# Designing a minibinder for polyhydroxyalkanoic acid synthase

A helix-borne methionine, with two more in the loop just before it, marks a largely hydrophobic site on polyhydroxyalkanoic acid synthase from Alphaproteobacteria.

The target sequence, possibly one domain of the enzyme, is: MSNPLVIDIPHKLDRAEVRRRMAAKVGDLPKHIPGGMAEVRSSWPSEDRMNVVVSAMGQDVVCDLDVQDHLVRVSLVLPPLLGMMSGMIEAVVRERGRSVLEDKRKD

The starting binder, with 82 residues and three helices, is: MSKHELTEEEVYRKMVEIAKKGGLKAAMEAIIEPAVDKYMELIDEEELGEEDEEERERLREELREKARQALQGIYLISQLLA

Predicted structure:
């Protein structure tokens, strides 16, 4: 069966600052979704854990973000259509989290 | 390694290269067709696939859009990361 894809993304901030940034950014996610195409639900099951579900076209992507002292542990449950693509998806998520690597916007 | 498939490391490196060169859009496009191809193979193996060629193309297009939407959701979630 599909196991969660687990990705550890390092950070150098305080946990509280990470939580504040994540809360702010999650509130902005719906702004990038054309109206009615997708639904974003978020909650904080605990002080340092955020749960995000993005639903579109009958599919859910379920994400758990566990804020730790030096990393955020990201656990993704992929819909069946993407179930065999976890390696490709991990690569994309890690490169997005490594924003320093060849930021094309600043060229 | 006489198979037609890349190793996990080769796949990872290729995806990193695509993301560095073309960003989110290019990386998402690179995932869509393999995902749909594999899914179509699975439903065909379960004898659940469409036999009519026109309906098969409609299904593929629907799956492409579903894959695109799911991937866009994943990438949006990734924006929560530092």
């Amino acid at each position: 069966m599909s196991n969660p894809l687990v990705i550890d993304i390092p950070h150098k901030l305080d946990r509280a600052e990470v939580r504040r940034r994540m809360a702010a950014k999650v509130g902005d996610l719906p702004k990038h979704i054309p109206g009615g195409m997708a639904e974003v639900r978020s909650s904080w099951p605990s002080e340092d854990r955020m749960n995000v579900v993005v639903s579109a076209m009958g599919q859910d992507v379920v994400c758990d973000l566990d804020v730790q002292d030096h990393l955020v542990r990201v656990s993704l449950v992929l819909p069946p259509l993407l179930g065999m693509m976890s390696g490709m998806i991990e690569a994309v998520v890690r490169e997005r989290g490594r924003s320093v690597l060849e930021d094309k916007r600043k060229d | 390694m006489s198979k037609h498939e890349l190793t996990e490391e080769e796949v990872y490196r290729k995806m990193v290269e695509i993301a560095k060169k073309g960003g989110l859009k290019a990386a998402m496009e690179a995932i869509i067709e393999p995902a749909v191809d594999k899914y179509m193979e699975l439903i065909d193996e379960e004898e659940l696939g469409e036999e009519d060629e026109e309906e098969r193309e409609r299904l593929r297009e629907e799956l492409r859009e579903k894959a695109r939407q799911a991937l866009q959701g994943i990438y949006l979630i990734s924006q929560l990361l530092a």

All structures and binding effects here are predicted by computation, and none is an experimental result. Each design alters the reference, meaning the best binder so far, and is compared with it. Changes always refer to binder residues.

1. K66I and G73S alter helix 3, where K66 lies against target M57 and Q59 and G73 grazes target V54. This design is expected to be a weaker binder. I66 keeps the backbone hydrogen bond to Q59 but trades M57 for target L81, while S73 meets target V54 and V61. Either losing lysine's reach or putting a hydroxyl among valines could be responsible.

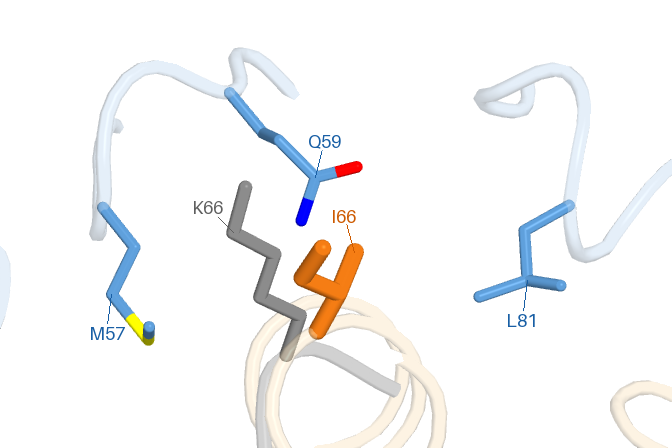
K66I beside target M57, Q59 and L81, with the old side chain gray, the new one orange and target residues blue. Only one of the repeated predictions is pictured each time, with dashes for its possible hydrogen bonds; only those that persist from model to model count as bonds in the text.

2. K20R, I31Q and Y75M span all three helices. K20 skims the target, I31 nestles among target M85, M88 and I89, and Y75 rests on target R96. A much weaker binder is expected. Q31 retains only M88, and M75 hardly reaches R96. An amide probably suits the greasy patch poorly, though its effect is not isolated.

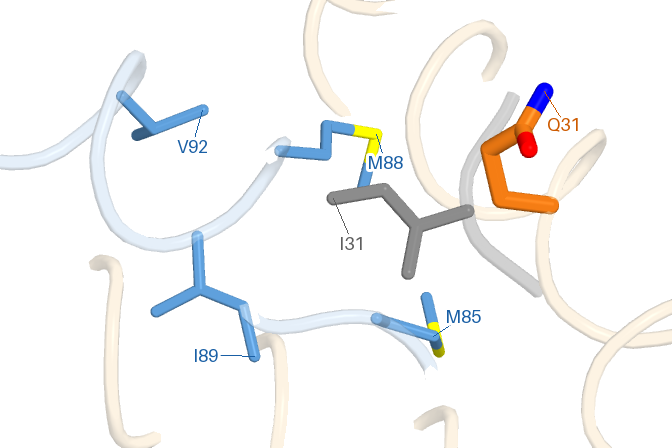
I31Q with target M85, M88, I89 and V92.

3. I31N and Y39E change helix 2, where I31 contacts target M85, M88 and I89, and Y39 covers target P80 and L81. The pair is expected to make a weaker binder. N31 loses I89 and E39 loses P80, suggesting that polar groups cover this nonpolar stretch less well.

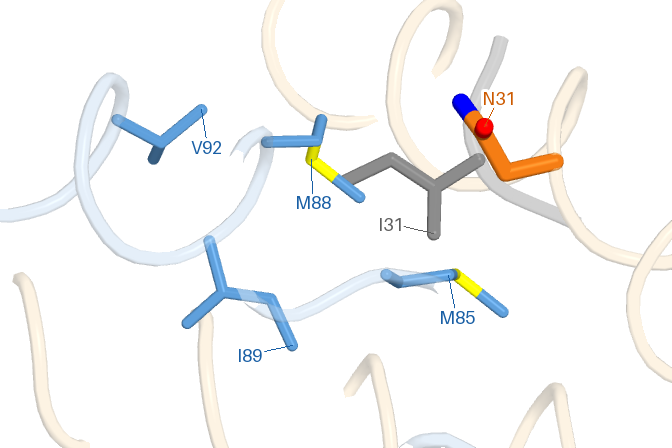
I31N with target M85, M88, I89 and V92.

4. A19L changes a helix 1 residue with no lasting target contact, and L81I changes one in helix 3 that touches target I9 and V74. The result is expected to be a stronger binder and becomes the reference. L19 reaches target E95, while I81 keeps both partners. Added packing or a better fit against the target's strands may explain the gain.

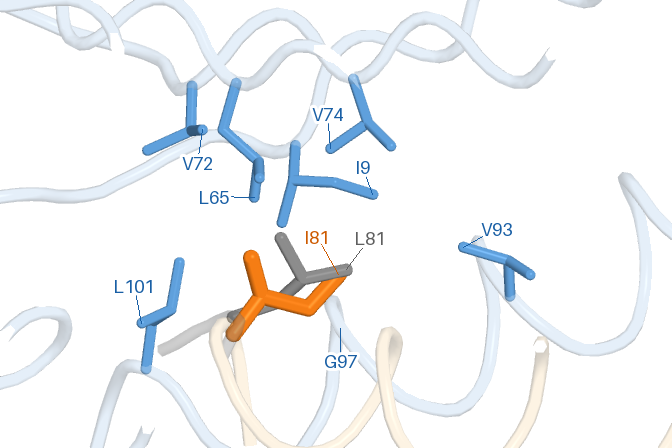
L81I among target I9, L65, V72, V74 and V93.

5. L71F enlarges a helix 3 leucine that sits against target L82 and I89. Predicted binding is about the same, so the reference stays. F71 only brushes target L82 and V92, and the larger ring apparently adds no useful packing.

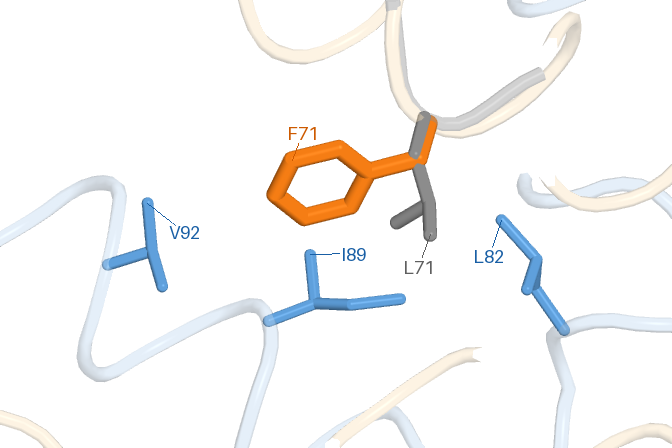
L71F with target L82, I89 and V92.

6. K66S, A70T and Q79L run along helix 3. K66 contacts target M57 and Q59, A70 touches target L82, and Q79 skims target K25, L29, H32 and R96. Together they are expected to give a weaker binder. S66 and T70 hydrogen-bond to Q59, and L79 settles on L29 and H32, but binder E65, A67 and I74 each lose a contact. The new bonds may not repay the disturbed packing.

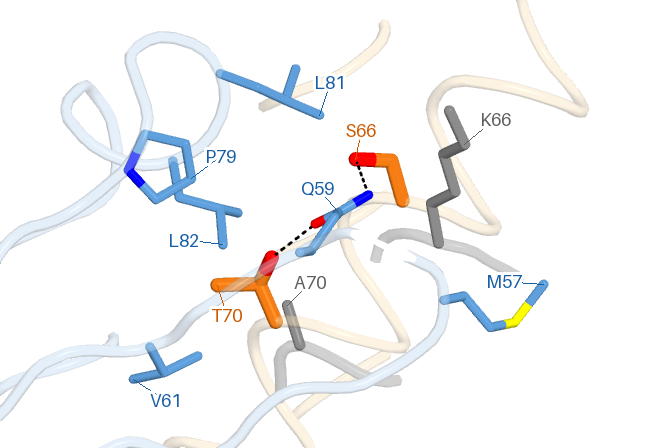
A70T and K66S near target M57, Q59, P79 and L82.

7. Y39M and A67N replace two residues touching target L81, while Y75H replaces the ring against target R96. This design is expected to be a far weaker binder. M39 keeps its partner, but N67 shifts to target L82, H75 only grazes R96, and binder L63 leaves target L81. Poorer coverage of that leucine is one plausible cause.

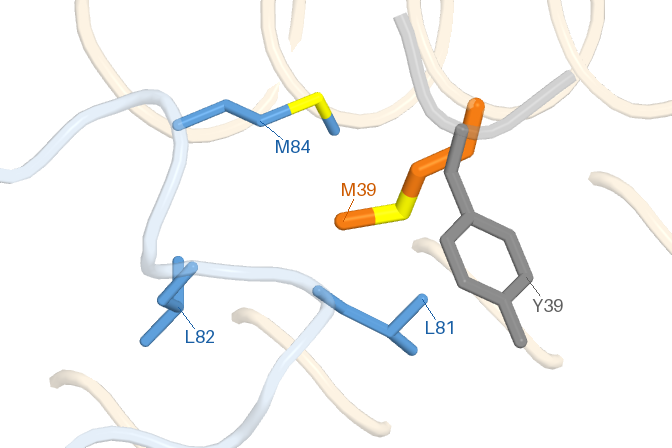
Y39M with target L81, L82 and M84.

8. Y75M, Q79R and A82S cluster near the binder's C-terminus. Y75 leans on target R96, Q79 makes only glancing contacts, and A82 touches target V100 and bonds through its backbone to target K25. A stronger binder is expected, and all three changes enter the reference. M75 meets target V92, S82 keeps alanine's contacts, and R79 lies along target L29 and H32, hydrogen-bonding to the histidine. Those gains may outweigh the nearby like charge of R96.

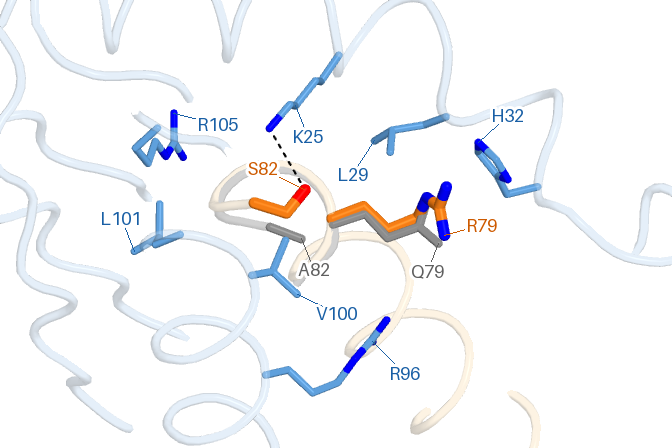
Q79R and A82S near target K25, L29, H32, R96 and V100.

9. L71V shortens the side chain against target L82 and I89, and I81Y enlarges the one against target I9, V74 and G97. The design is expected to be a comparable binder, and neither change is kept. V71 scarcely reaches L82, whereas Y81 adds target V93, so a loss and a gain may cancel.

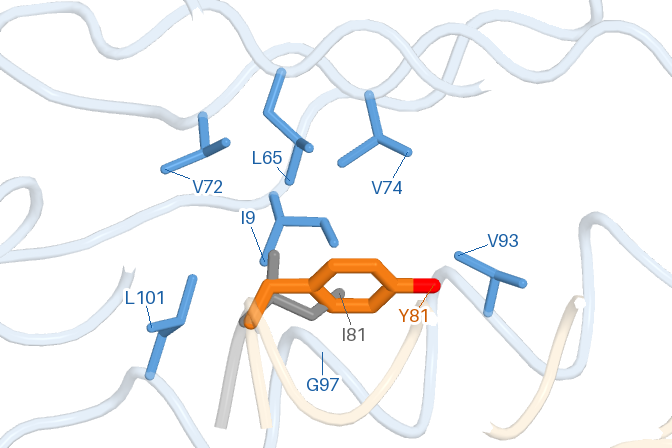
I81Y among target I9, V74, V93 and G97.

10. M15W, I81L and S82W affect both ends of the binder. M15 touches target M88 and A91, I81 meets target I9, V74 and G97, and S82 contacts target K25 and V100. The expectation is a much weaker binder. W15 loses A91, and binder L81 moves to target V72. W82 takes over I9 and G97 and gives up the K25 hydrogen bond, suggesting that its bulk displaces its neighbor.

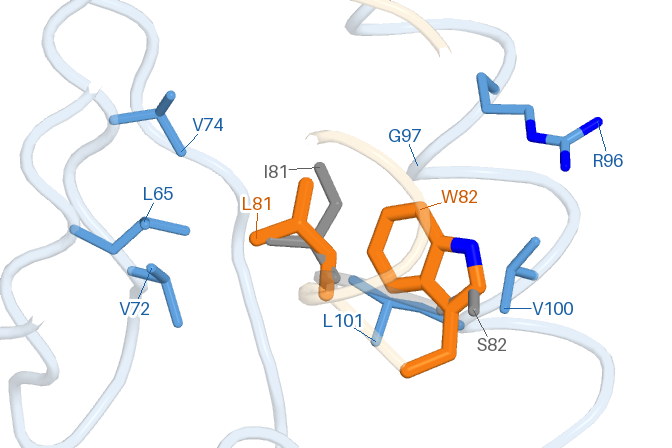
S82W and I81L near target V72, V74, G97, V100 and L101.

11. P34A replaces a helix 2 proline that rests on target M85. This single change is expected to make a stronger binder and joins the reference. A34 touches both M85 and target M88. Alanine also restores the backbone amide hydrogen that proline lacks, which may let a more regular helix settle against the methionines.

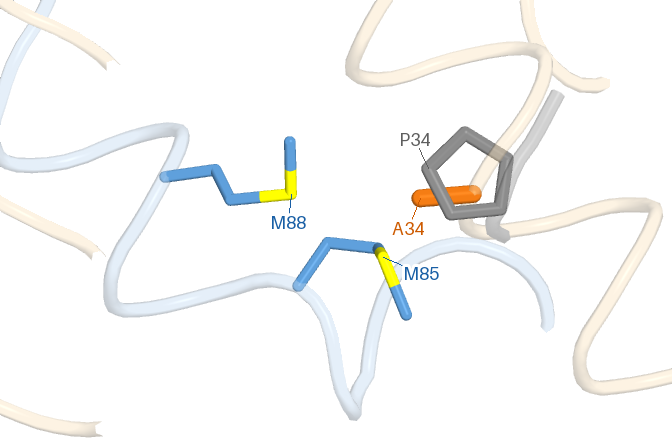
P34A with target M85 and M88.

12. K20R exchanges positive residues at a helix 1 position without persistent target contact. The design is expected to be neither a stronger nor a weaker binder, leaving the reference in place. R20 finds no steady partner either, which probably explains the tie.

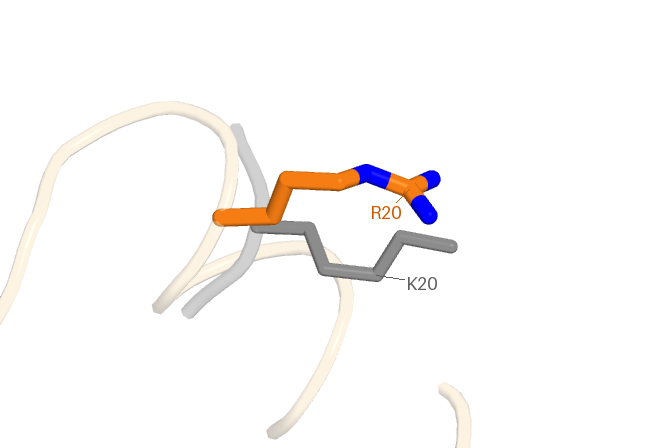
K20R, with no target residue close enough to draw.

13. Y12A, K20R and L71F come together. Y12 in helix 1 lies on target A91 and R94 and hydrogen-bonds to target E95, K20 has no regular partner, and L71 touches target L82. A weaker binder is expected. A12 only grazes A91 and F71 only grazes L82, although R20 forms a salt bridge with E95. Lost tyrosine contacts, looser packing at 71, or both may outweigh that bridge.

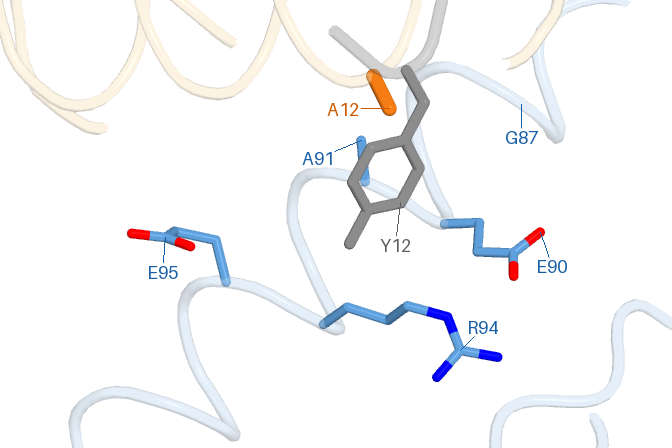
Y12A near target A91, R94 and E95.

14. L71F is made alone in the current reference, where L71 contacts target L82. This time it is expected to give a weaker binder. F71 again sits loosely by target L82 and V92. The contacts do not explain the difference from design 5, but the surrounding binder sequence has changed since then.

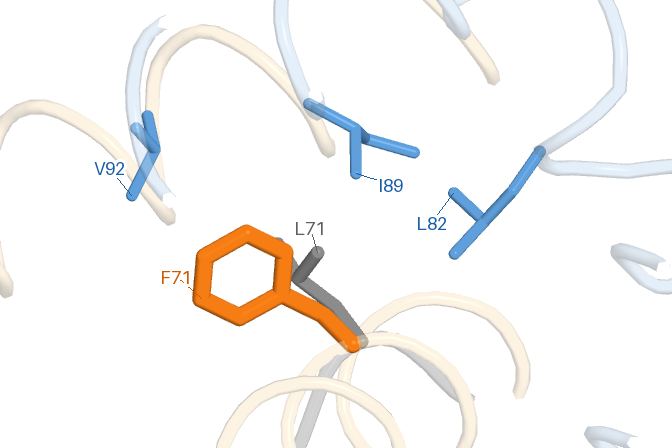
L71F beside target L82, I89 and V92.

15. I31M, K66E and S82A alter three separate patches. I31 meets target M85, M88 and I89, K66 engages target Q59, and S82 contacts target K25 and V100. The combination is expected to be a weaker binder. M31 trades M85 for target V92, E66 keeps the backbone bond to Q59 but leans on target L81, and A82 preserves serine's contacts. The shift at 31 or the charge reversal at 66 seems the likelier cost.

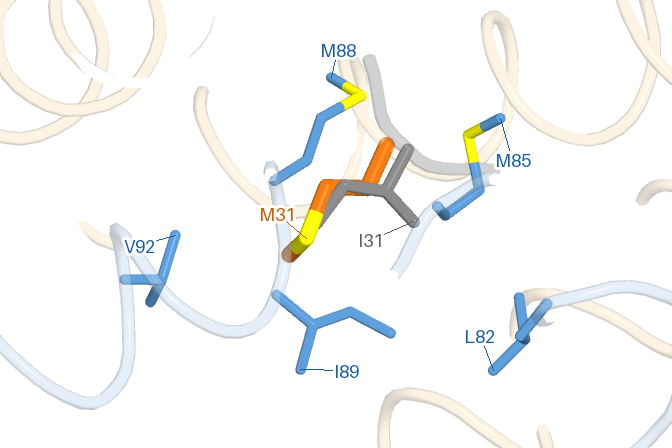
I31M among target M85, M88, I89 and V92.

16. I31Y, Y39Q and G73W replace the isoleucine against target M85, M88 and I89, the tyrosine on target L81, and the glycine near target V54. This design is expected to be a far weaker binder. It cannot be placed reliably on the target, so its contacts are unknown. Two large new rings may crowd the interface.

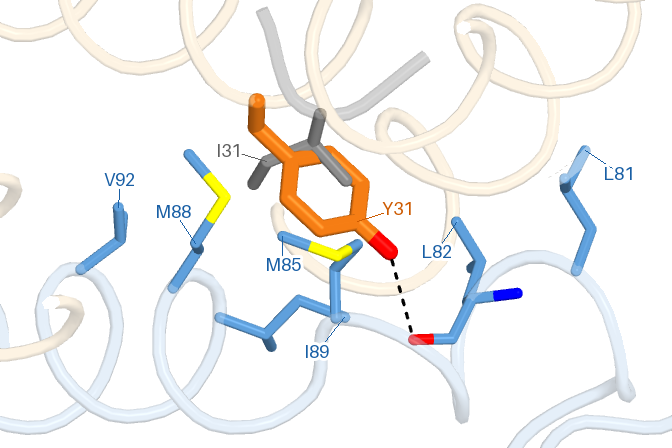
I31Y with target L81, L82, M85, M88, I89 and V92.

Design 11 is the best overall and is expected to be a much stronger binder than the start, with a confidently predicted interface. It carries A19L, P34A, Y75M, Q79R, L81I and A82S.

Its sequence is: MSKHELTEEEVYRKMVEILKKGGLKAAMEAIIEAAVDKYMELIDEEELGEEDEEERERLREELREKARQALQGIMLISRLIS

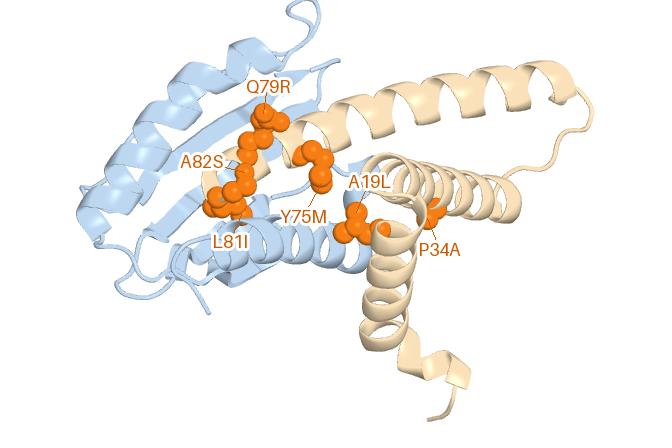
The final complex, with the target pale blue, the binder pale orange and side chains that differ from the start as orange spheres.

The predictions favor a binder with a long, closely fitted hydrophobic face. On helix 3, I74, L76, I77, L80 and I81 supply aliphatic side chains to the target's strands and neighboring residues, although only position 81 of these is varied. Nearby, the favored combination has M75 on target V92, R79 bonding to target H32, and a small residue at 82 that preserves the backbone bond to target K25.

Around target M85 and M88, the predictions favor branched, nonpolar I31 and helix-friendly A34. They also support keeping Y39 and A67 over target L81, L71 against target L82, K66 beside target Q59, and Y12 and M15 on target A91, though most of that evidence comes from grouped changes. They disfavor proline at 34, phenylalanine at 71 in the final sequence, and combinations that put polar side chains at 31 or 67 or large rings at 15, 31, 73 or 82.